Q: The target is a Rieske domain-containing protein, or perhaps one domain of it. Rieske domains typically hold an iron-sulfur cluster between cysteine and histidine side chains. The binder is a 64-residue minibinder, mostly helical.
Target sequence: MSGRYRLTSVETVENEGTWLFTVRDERDEDVEVLLVPCEDDEGGAVEAWVNSCTHEAQPLYREGVGAAVREGAVVCPKHGSMFDTCSGYCDNGPAAETTLPSVEISVEDGQVYLTDGDVRFLRAGPSEDDDDDDGPSSTSHLRL
Starting binder sequence: RRRRYPRISREEIREFFEENPEEYREFYEWLREQFPDYSEEELEEMLFYIFERLLRRRLRRARR

The predicted pose of the binder on its target:
């Protein structure tokens, strides 16, 4: 299990507010993951949450804009359910009483590493649902 | 499931808006900055759920 991959720095995540990357899971499906800063008293300085609201699979991170974060929570753009950045838990709106799925990361010397043995790093940035000929099944990759 | 937070009706949330107009304006302005292409109806729907969370957390603290 030596397959750790350096994603970015803690400083970058803090400066940008959120940071998106894409992995491929054990089912060979692409999964977008969002790094967010976590205020310090629960755990690591950065947490990793699947970029999908638990209510309707709505992306939390909007391309070109980023994710809306307020008062320690990521705001789902569909109905305003708020997911705590440190725990992933939502206590309001349609996604209340759910928790975002995550992937394993570690923080060392100000750097954030992907350490989850069940996924494989593909790229920084969003999943590429493209129009070339592998395409028709790609929409299922956005459902987690 | 657990009653960590009271369940809150839409009417209670609306009353909280009316009693806290400065907070309403602050969250509305913030949402408009985050979602400039959203209609007022879309922003108001989001505000109801955001205020549900805010009120829930205040009720927890006010149990002191």
């Amino acid at each position: 299990m030596s397959g750790r991959y350096r994603l970015t720095s803690v400083e970058t995540v803090e400066n940008e507010g959120t940071w998106l990357f894409t992995v491929r899971d054990e089912r060979d499906e692409d999964v977008e993951v969002l790094l967010v800063p976590c205020e310090d008293d629960e755990g690591g300085a950065v947490e990793a949450w699947v970029n999908s609201c638990t209510h309707e699979a709505q992306p939390l991170y909007r391309e070109g804009v980023g994710a809306a974060v307020r008062e320690g929570a990521v705001v789902c753009p569909k109905h305003g359910s708020m997911f705590d950045t440190c725990s992933g838990y939502c206590d309001n709106g349609p996604a209340a009483e759910t928790t975002l799925p995550s992937v394993e990361i570690s923080v060392e010397d100000g750097q954030v590493y992907l350490t989850d043995g069940d996924v494989r790093f593909l790229r920084a940035g969003p999943s590429e649902d493209d129009d070339d000929d592998d395409g028709p099944s790609s929409t299922s990759h956005l459902r987690l | 499931r657990r009653r960590r937070y009271p369940r809150i009706s839409r009417e209670e949330i609306r009353e909280f808006f009316e009693e806290n107009p400065e907070e309403y304006r602050e969250f509305y302005e913030w949402l408009r900055e985050q979602f400039p292409d959203y209609s007022e109806e879309e922003l108001e729907e989001m505000l109801f759920y955001i205020f549900e969370r805010l009120l829930r957390r205040r009720l927890r603290r006010a149990r002191r």
What does the binder face on the target?

A: It faces a mixed patch. Target strands supply Ala68, Val69, Val75 and Met82, with the charged Arg70 among them. Around these lie loops carrying Arg62, Pro77, His79 and the stretch from Asp91 to Pro94, and two acids, Glu71 and Asp91, add negative charge. In the starting model, binder helix 2 lays Phe27 and Trp30 over the strands, the loop after it brings Phe35 and Tyr38 to Pro77, and helix 3 runs along the loops with Met46, Tyr49, Glu52 and several arginines.

Q: How far can we trust the effects you describe?

A: Each one rests on how a structure prediction model scores the interface. The poses are computed too, nothing is measured, and whether any of these designs binds is unknown.

Q: The starting design is the first reference. The first mutant combines W30Y, E45R and Y49W. Does it cost us anything in predicted binding to the target?

A: Yes, a large predicted loss, so the reference stays. In the reference, Trp30 on helix 2 covers target residues Ala68, Val69, Arg70 and Val75. On helix 3, Tyr49 rests on His79, Gly93 and Pro94, its backbone hydrogen-bonding to Asn92, while Glu45 only grazes His79. The model finds no reliable placement for the mutant, so there are no new contacts to compare, and the three edits can't be told apart.

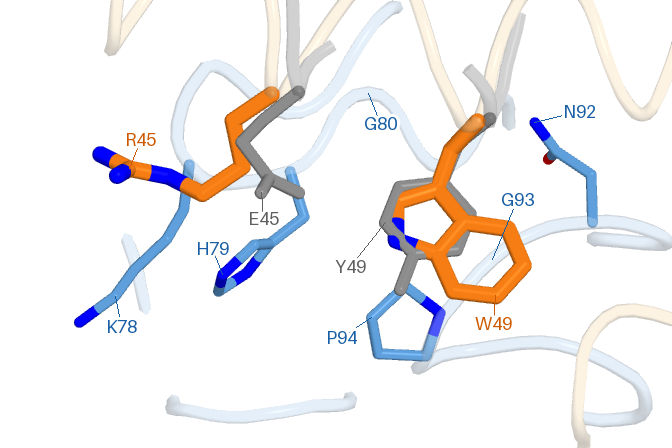
Binder edits Y49W and E45R near target residues Lys78, His79, Gly80, Asn92, Gly93 and Pro94, with the old side chains in gray, the new ones in orange and the target in blue. In every panel, a dashed line is a polar contact in that particular model; the description keeps to bonds found in a majority of the models.

Q: Next, F27I on helix 2 with E52K on helix 3. Is this variant predicted to bind worse than the reference?

A: Yes, worse, and the reference stays. Phe27 lies against target Arg70, and Ile27 keeps only a trace of that contact. Glu52 sits against Asn92 and its side chain hydrogen-bonds to the backbone of Gly93; Lys52 has no lasting contact with the target. A likely reason is that isoleucine lacks the flat aromatic face that can lie on an arginine, though the loss at position 52 may matter as much.

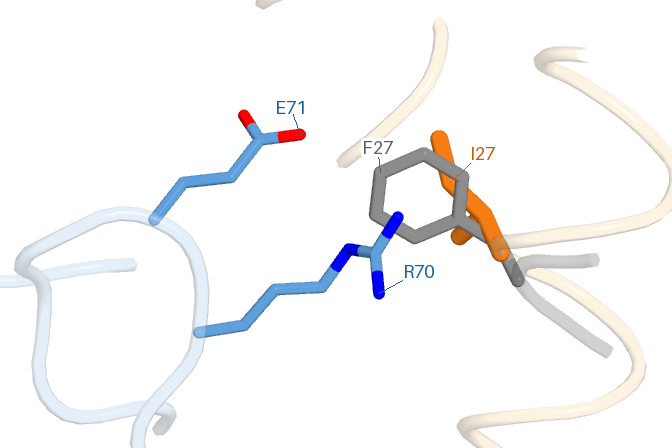
Binder edit F27I beside target residues Arg70 and Glu71.

Q: Now F27W, again with E45R. Weaker or stronger, by prediction?

A: Stronger, by a large predicted margin, and this mutant becomes the reference. Trp27 still covers target Arg70 and now reaches Glu71 and Met82 as well. Arg45 settles against His79, which Glu45 only brushed. One feature looks unhelpful: binder Glu23 now lies close to Glu71, two like charges. The larger aromatic surface of tryptophan probably helps, but E45R comes with it, so the gain belongs to the pair.

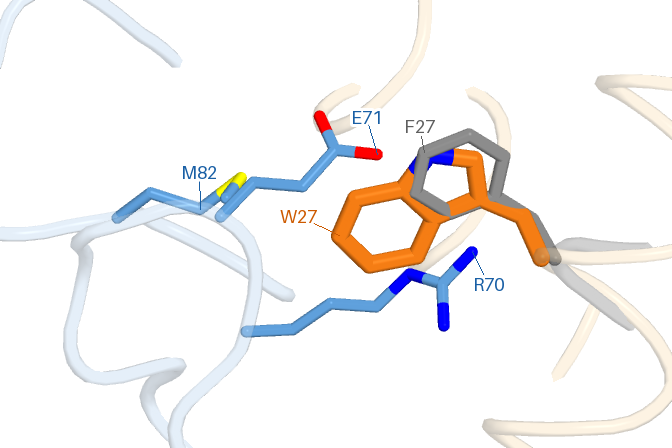
Binder edit F27W beside target residues Arg70, Glu71 and Met82.

Q: On helix 3, M46Y and R53F go in together. Should this pair be avoided?

A: Yes, predicted binding drops sharply, and the reference stays. Met46 nestles against target Pro77, His79 and Gly80. Arg53 touches Met82 and Asn92 and forms a salt bridge with Asp91. The mutant has no dependable modelled pose, so its contacts can't explain the fall. R53F does remove a positive charge that pairs with Asp91, which may contribute.

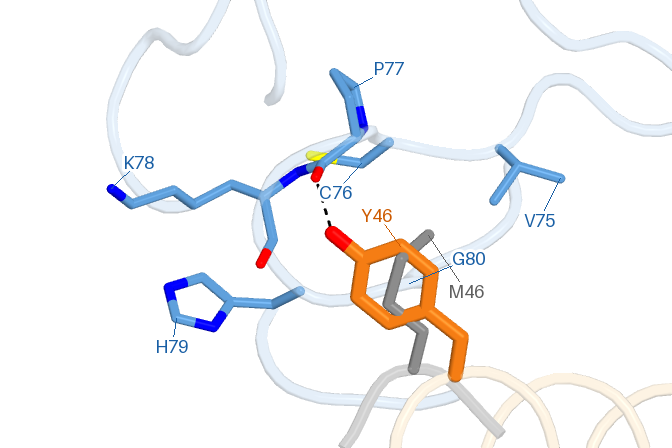
Binder edit M46Y near target residues Val75, Cys76, Pro77, Lys78, His79 and Gly80.

Q: The next mutant carries R2P in the N-terminal loop and R53H on helix 3. Does it cost us anything in predicted binding?

A: No, it is predicted to gain binding, and it becomes the reference. Position 2 has no steady contact with the target before or after. His53 keeps its place against Met82 and Asn92, also touches Asp91, and swaps the salt bridge there for a hydrogen bond. Nearby, Arg56 now packs against Asp91, and Arg57 pairs with Glu71. Histidine is perhaps a good fit because it can both pack and hydrogen-bond, but R2P can't be ruled out as a contributor.

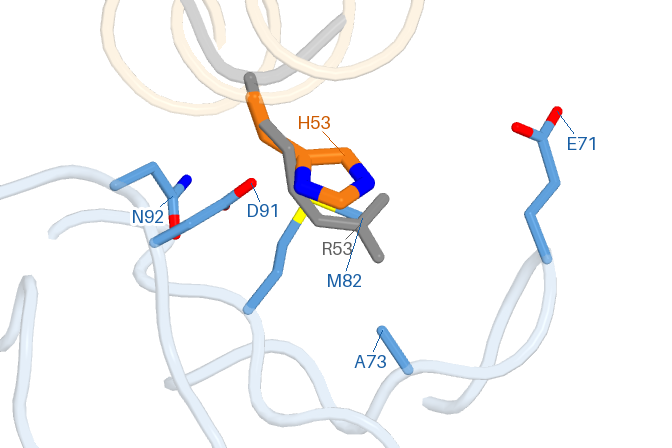
Binder edit R53H near target residues Glu71, Ala73, Met82, Asp91 and Asn92.

Q: E26A on helix 2, Y38R in the following loop and E52L on helix 3 make up the next mutant. Is it predicted to be worse than the reference?

A: Yes, far worse, and the reference stays. Tyr38 packs on target Pro77 and its side chain hydrogen-bonds to that residue's backbone; Arg38 keeps the hydrogen bond but loses the packing. Leu52 gives up Glu52's contacts with Asn92 and Gly93, and Arg56 no longer packs on Asp91. Position 26 scarcely meets Arg70 either way. Leucine can't replace the hydrogen bond its predecessor makes, which may be part of the drop, though the edits aren't separated.

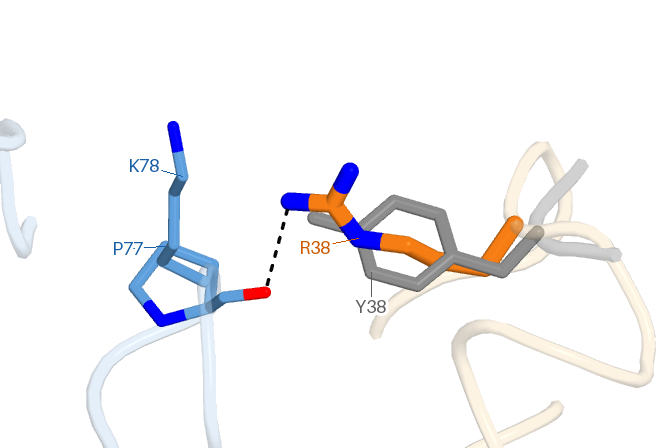
Binder edit Y38R beside target residues Pro77 and Lys78.

Q: Then Q34L at the end of helix 2, with R45Y and I50A on helix 3. Weaker or stronger?

A: Weaker, by prediction, so the reference stays. Gln34 touches target Ala68 and hydrogen-bonds to Arg62 through both side chain and backbone. Leu34 trades those bonds for contact with Val65 and Ala68. Tyr45 hardly meets His79, and Ala50 has only faint contacts where Ile50 packs on Met82. Trp27 also loses Glu71 and Phe35 loses Arg62, although Tyr38 gains a hydrogen bond to Arg62. A plausible reason is the loss of polar and nonpolar contacts together.

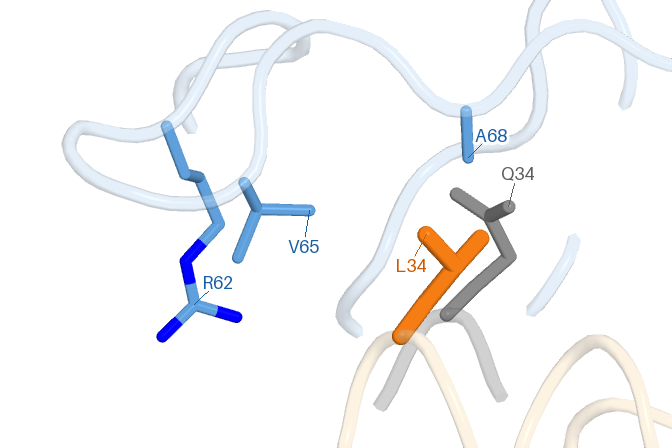
Binder edit Q34L near target residues Arg62, Val65 and Ala68.

Q: E23V on helix 2 joins R45H and L54S on helix 3. Should this set be avoided?

A: Yes, predicted binding drops, and the reference stays. E23V removes the like charge near target Glu71, but Val23 makes no steady contact of its own. His45 still packs on His79, as Arg45 does. Ser54 loses a faint touch on Glu71. These contacts don't really explain the result; relieving the charge clash is simply not enough in this combination.

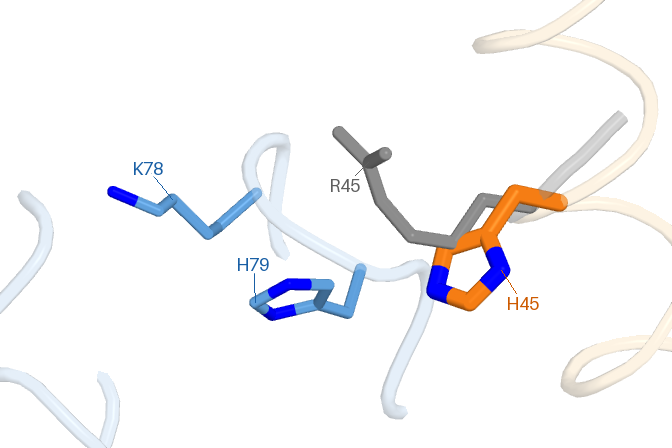
Binder edit R45H beside target residues Lys78 and His79.

Q: Next come F35L in the loop, and R45Q and E52S on helix 3. Does this mutant cost us predicted binding?

A: Yes, a great deal is lost, and the reference stays. Phe35 spans target Arg62, Ala68 and Pro77, while Leu35 holds only Pro77. Gln45 barely reaches His79, and Ser52 keeps a slight touch on Asn92 without the hydrogen bond to Gly93. Gln34's side-chain bond to Arg62 and Arg56's packing on Asp91 also go. Glu26 gains a salt bridge with Arg70, which doesn't make up for the rest. The smaller side chains probably cover less of the target.

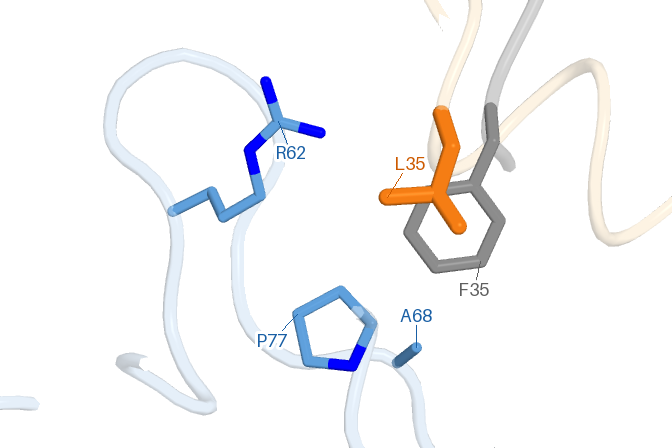
Binder edit F35L beside target residues Arg62, Ala68 and Pro77.

Q: Two loop positions change next: Y5F and D37G. Is this variant predicted to be worse than the reference?

A: No, the two are comparable, so the reference is kept. Tyr5 has no steady contact with the target, whereas Phe5 rests on Ala96 and Glu97. Position 37 makes no steady contact in either version. The new touch at position 5 brings no clear predicted benefit here.

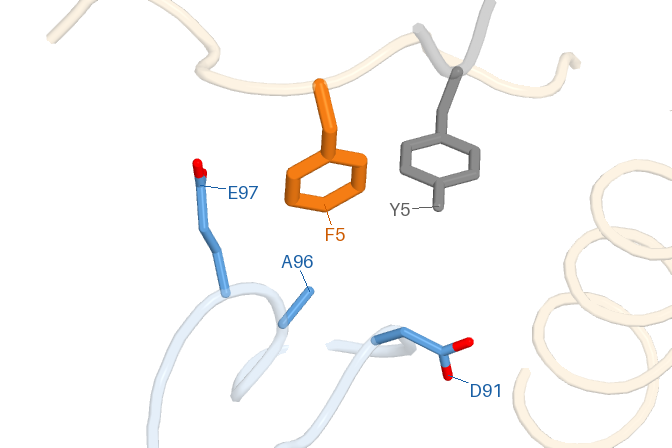
Binder edit Y5F near target residues Asp91, Ala96 and Glu97, with the old binder laid onto the new pose.

Q: What about W27N on helix 2 with F35M in the loop? Weaker or stronger?

A: Much weaker, by prediction, and the reference stays. Asn27 makes a hydrogen bond to target Arg70 but gives up the packing on Arg70, Glu71 and Met82. Met35 holds Pro77 and loses Arg62 and Ala68, and Gln34's side-chain bond to Arg62 disappears too. The likely reason is that two broad aromatic surfaces go at once; how much each edit costs is not resolved.

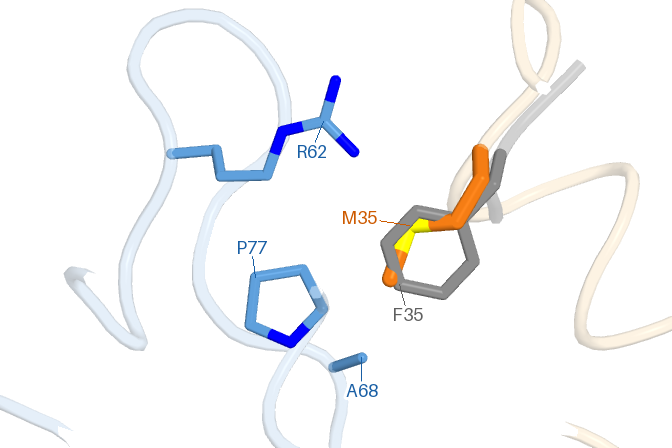
Binder edit F35M beside target residues Arg62, Ala68 and Pro77.

Q: F35L returns, now with Y49A and R60G on helix 3. Should this combination be avoided?

A: Yes, predicted binding falls heavily, and the reference stays. Leu35 only skims Arg62 and Pro77. Ala49 keeps the backbone hydrogen bond to Asn92 and touches Gly80, but leaves His79, Gly93 and Pro94. Gly60 loses Arg60's salt bridge with Asp91, and Gln34's side-chain bond to Arg62 goes as well. Alanine is probably too small to cover what tyrosine covers, but the three edits share the loss.

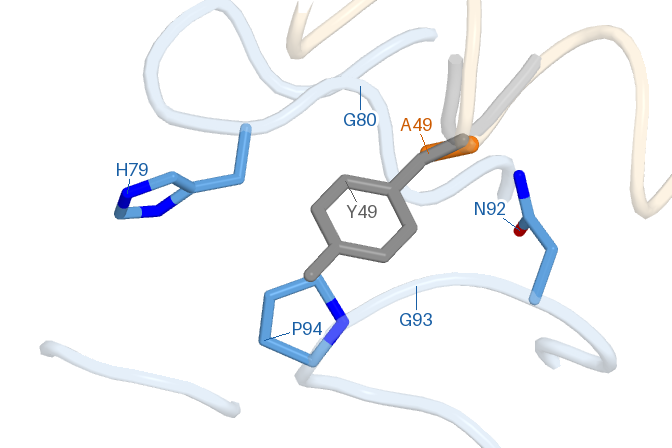
Binder edit Y49A near target residues His79, Gly80, Asn92, Gly93 and Pro94.

Q: Y5F appears again, this time with I50V on helix 3. Does the pair cost us any predicted binding?

A: No cost; predicted binding holds, and the reference is kept. Val50 packs on target Met82 just as Ile50 does, plausibly because the two side chains are so alike. Phe5 finds no steady contact in this model, unlike in its earlier appearance, so its touch on the target is not a dependable feature.

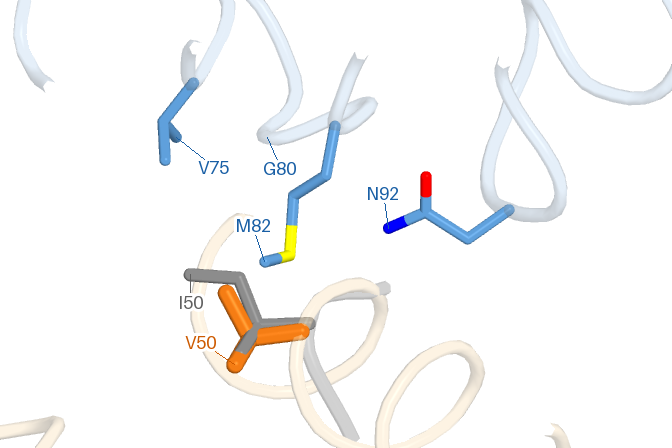
Binder edit I50V near target residues Val75, Gly80, Met82 and Asn92.

Q: The next mutant has W30Q and Q34F on helix 2, plus Y49N on helix 3. Is it predicted to be worse than the reference?

A: Yes, worse, and the reference stays. Gln30 replaces Trp30's broad packing with a hydrogen bond to target Arg70. Phe34 lies on the stretch from Val65 to Ala68 but gives up both bonds to Arg62. Asn49 holds Gly93 and the backbone bond to Asn92, and its side chain bonds to the backbone of His79, yet it loses Pro94. Trp27 gains Val75. Polar side chains probably can't replace the nonpolar cover lost at 30 and 49.

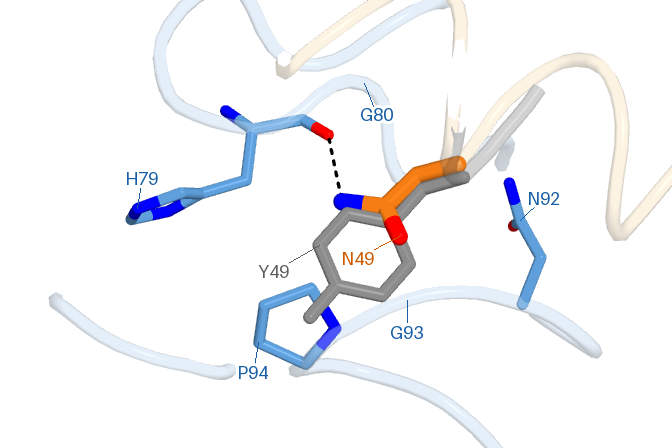
Binder edit Y49N near target residues His79, Gly80, Asn92, Gly93 and Pro94.

Q: Y5F comes back with F17M on helix 1 and R58Y on helix 3. Weaker or stronger?

A: Stronger, by prediction, and this mutant becomes the reference. Phe5 now rests on target Asp91, Ala96 and Glu97. Neither position 17 nor position 58 has a steady contact with the target, before or after. The contacts at Phe5 may help, but Y5F is neutral in both earlier pairings, so the source of the gain stays open.

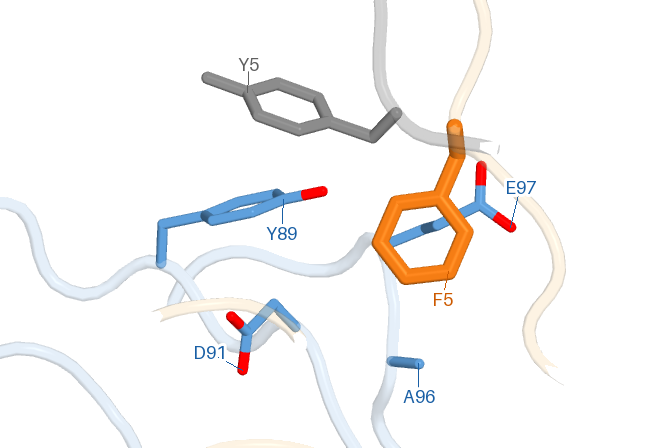
Binder edit Y5F near target residues Tyr89, Asp91, Ala96 and Glu97, with the old binder laid onto the new pose.

Q: Now E23M on helix 2, F35Y in the loop and L54R on helix 3. Should this set be avoided?

A: Yes, predicted binding drops, and the reference stays. Met23 removes the like charge near target Glu71 but makes no steady contact. Arg54 gains a salt bridge with Glu71, and Ile50 adds Gly80. Against that, Tyr35 keeps Pro77 but loses Arg62 and Ala68, Phe5 leaves Ala96, and Gln34 leaves Ala68. The lost packing perhaps outweighs the better charge pairing.

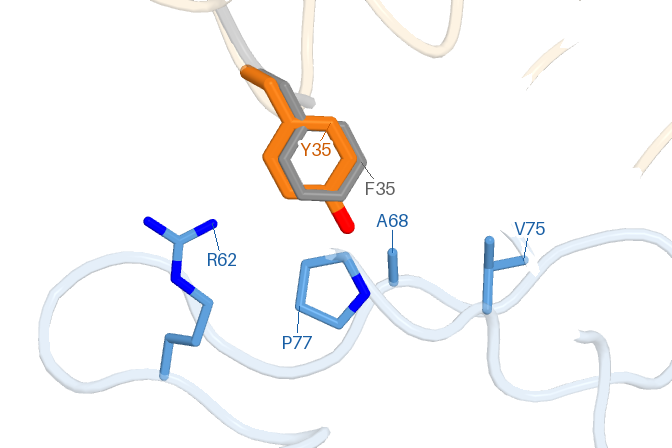
Binder edit F35Y near target residues Arg62, Ala68, Val75 and Pro77.

Q: That is the last mutant. Which design is the overall best?

A: The one that brought in Y5F, F17M and R58Y, on top of F27W, E45R, R2P and R53H. It is predicted to be far better than the starting design, with a confidently modelled interface.
Final binder sequence: RPRRFPRISREEIREFMEENPEEYREWYEWLREQFPDYSEEELERMLFYIFEHLLRRYLRRARR

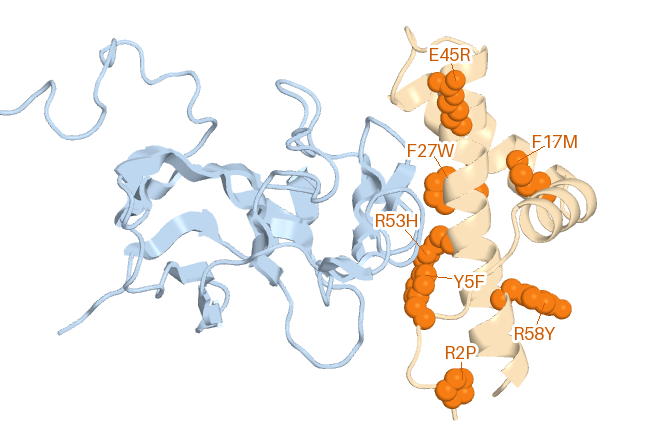
The whole final complex, with the target in pale blue, the binder in pale orange and the side chains that differ from the start as orange spheres.

Q: So what does this target want from a binder?

A: The predictions favor broad aromatic cover on helix 2 and the loop after it. Trp27 goes with a large gain, while isoleucine and asparagine there sit in losing mutants. Trp30 covers the strands, and both mutants that replace it lose. Phe35 is best left alone: leucine, methionine and tyrosine all lose contacts there, always alongside other edits. Tyr38 and Tyr49 also look worth keeping, as does Met46, though its one replacement gives no usable pose.

Polar and charged groups matter at the edges. Gln34 meets Arg62, and Glu52 holds the Asn92 and Gly93 loop; every mutant that replaces either one loses. Near Asp91 and Glu71, the predictions favor His53 and the arginines at 56, 57 and 60. Position 50 needs a modest nonpolar side chain, and valine serves as well as isoleucine. Arg45 is less certain, since it appears in both a losing and a winning mutant.

What to avoid is trading wide packing for a single hydrogen bond, or shrinking side chains that span several target residues. Removing Glu23's like charge looks sensible, yet both mutants that do so lose, so it's no reliable fix. Most edits are tried in groups, so these are leanings about positions, not proven effects of single residues.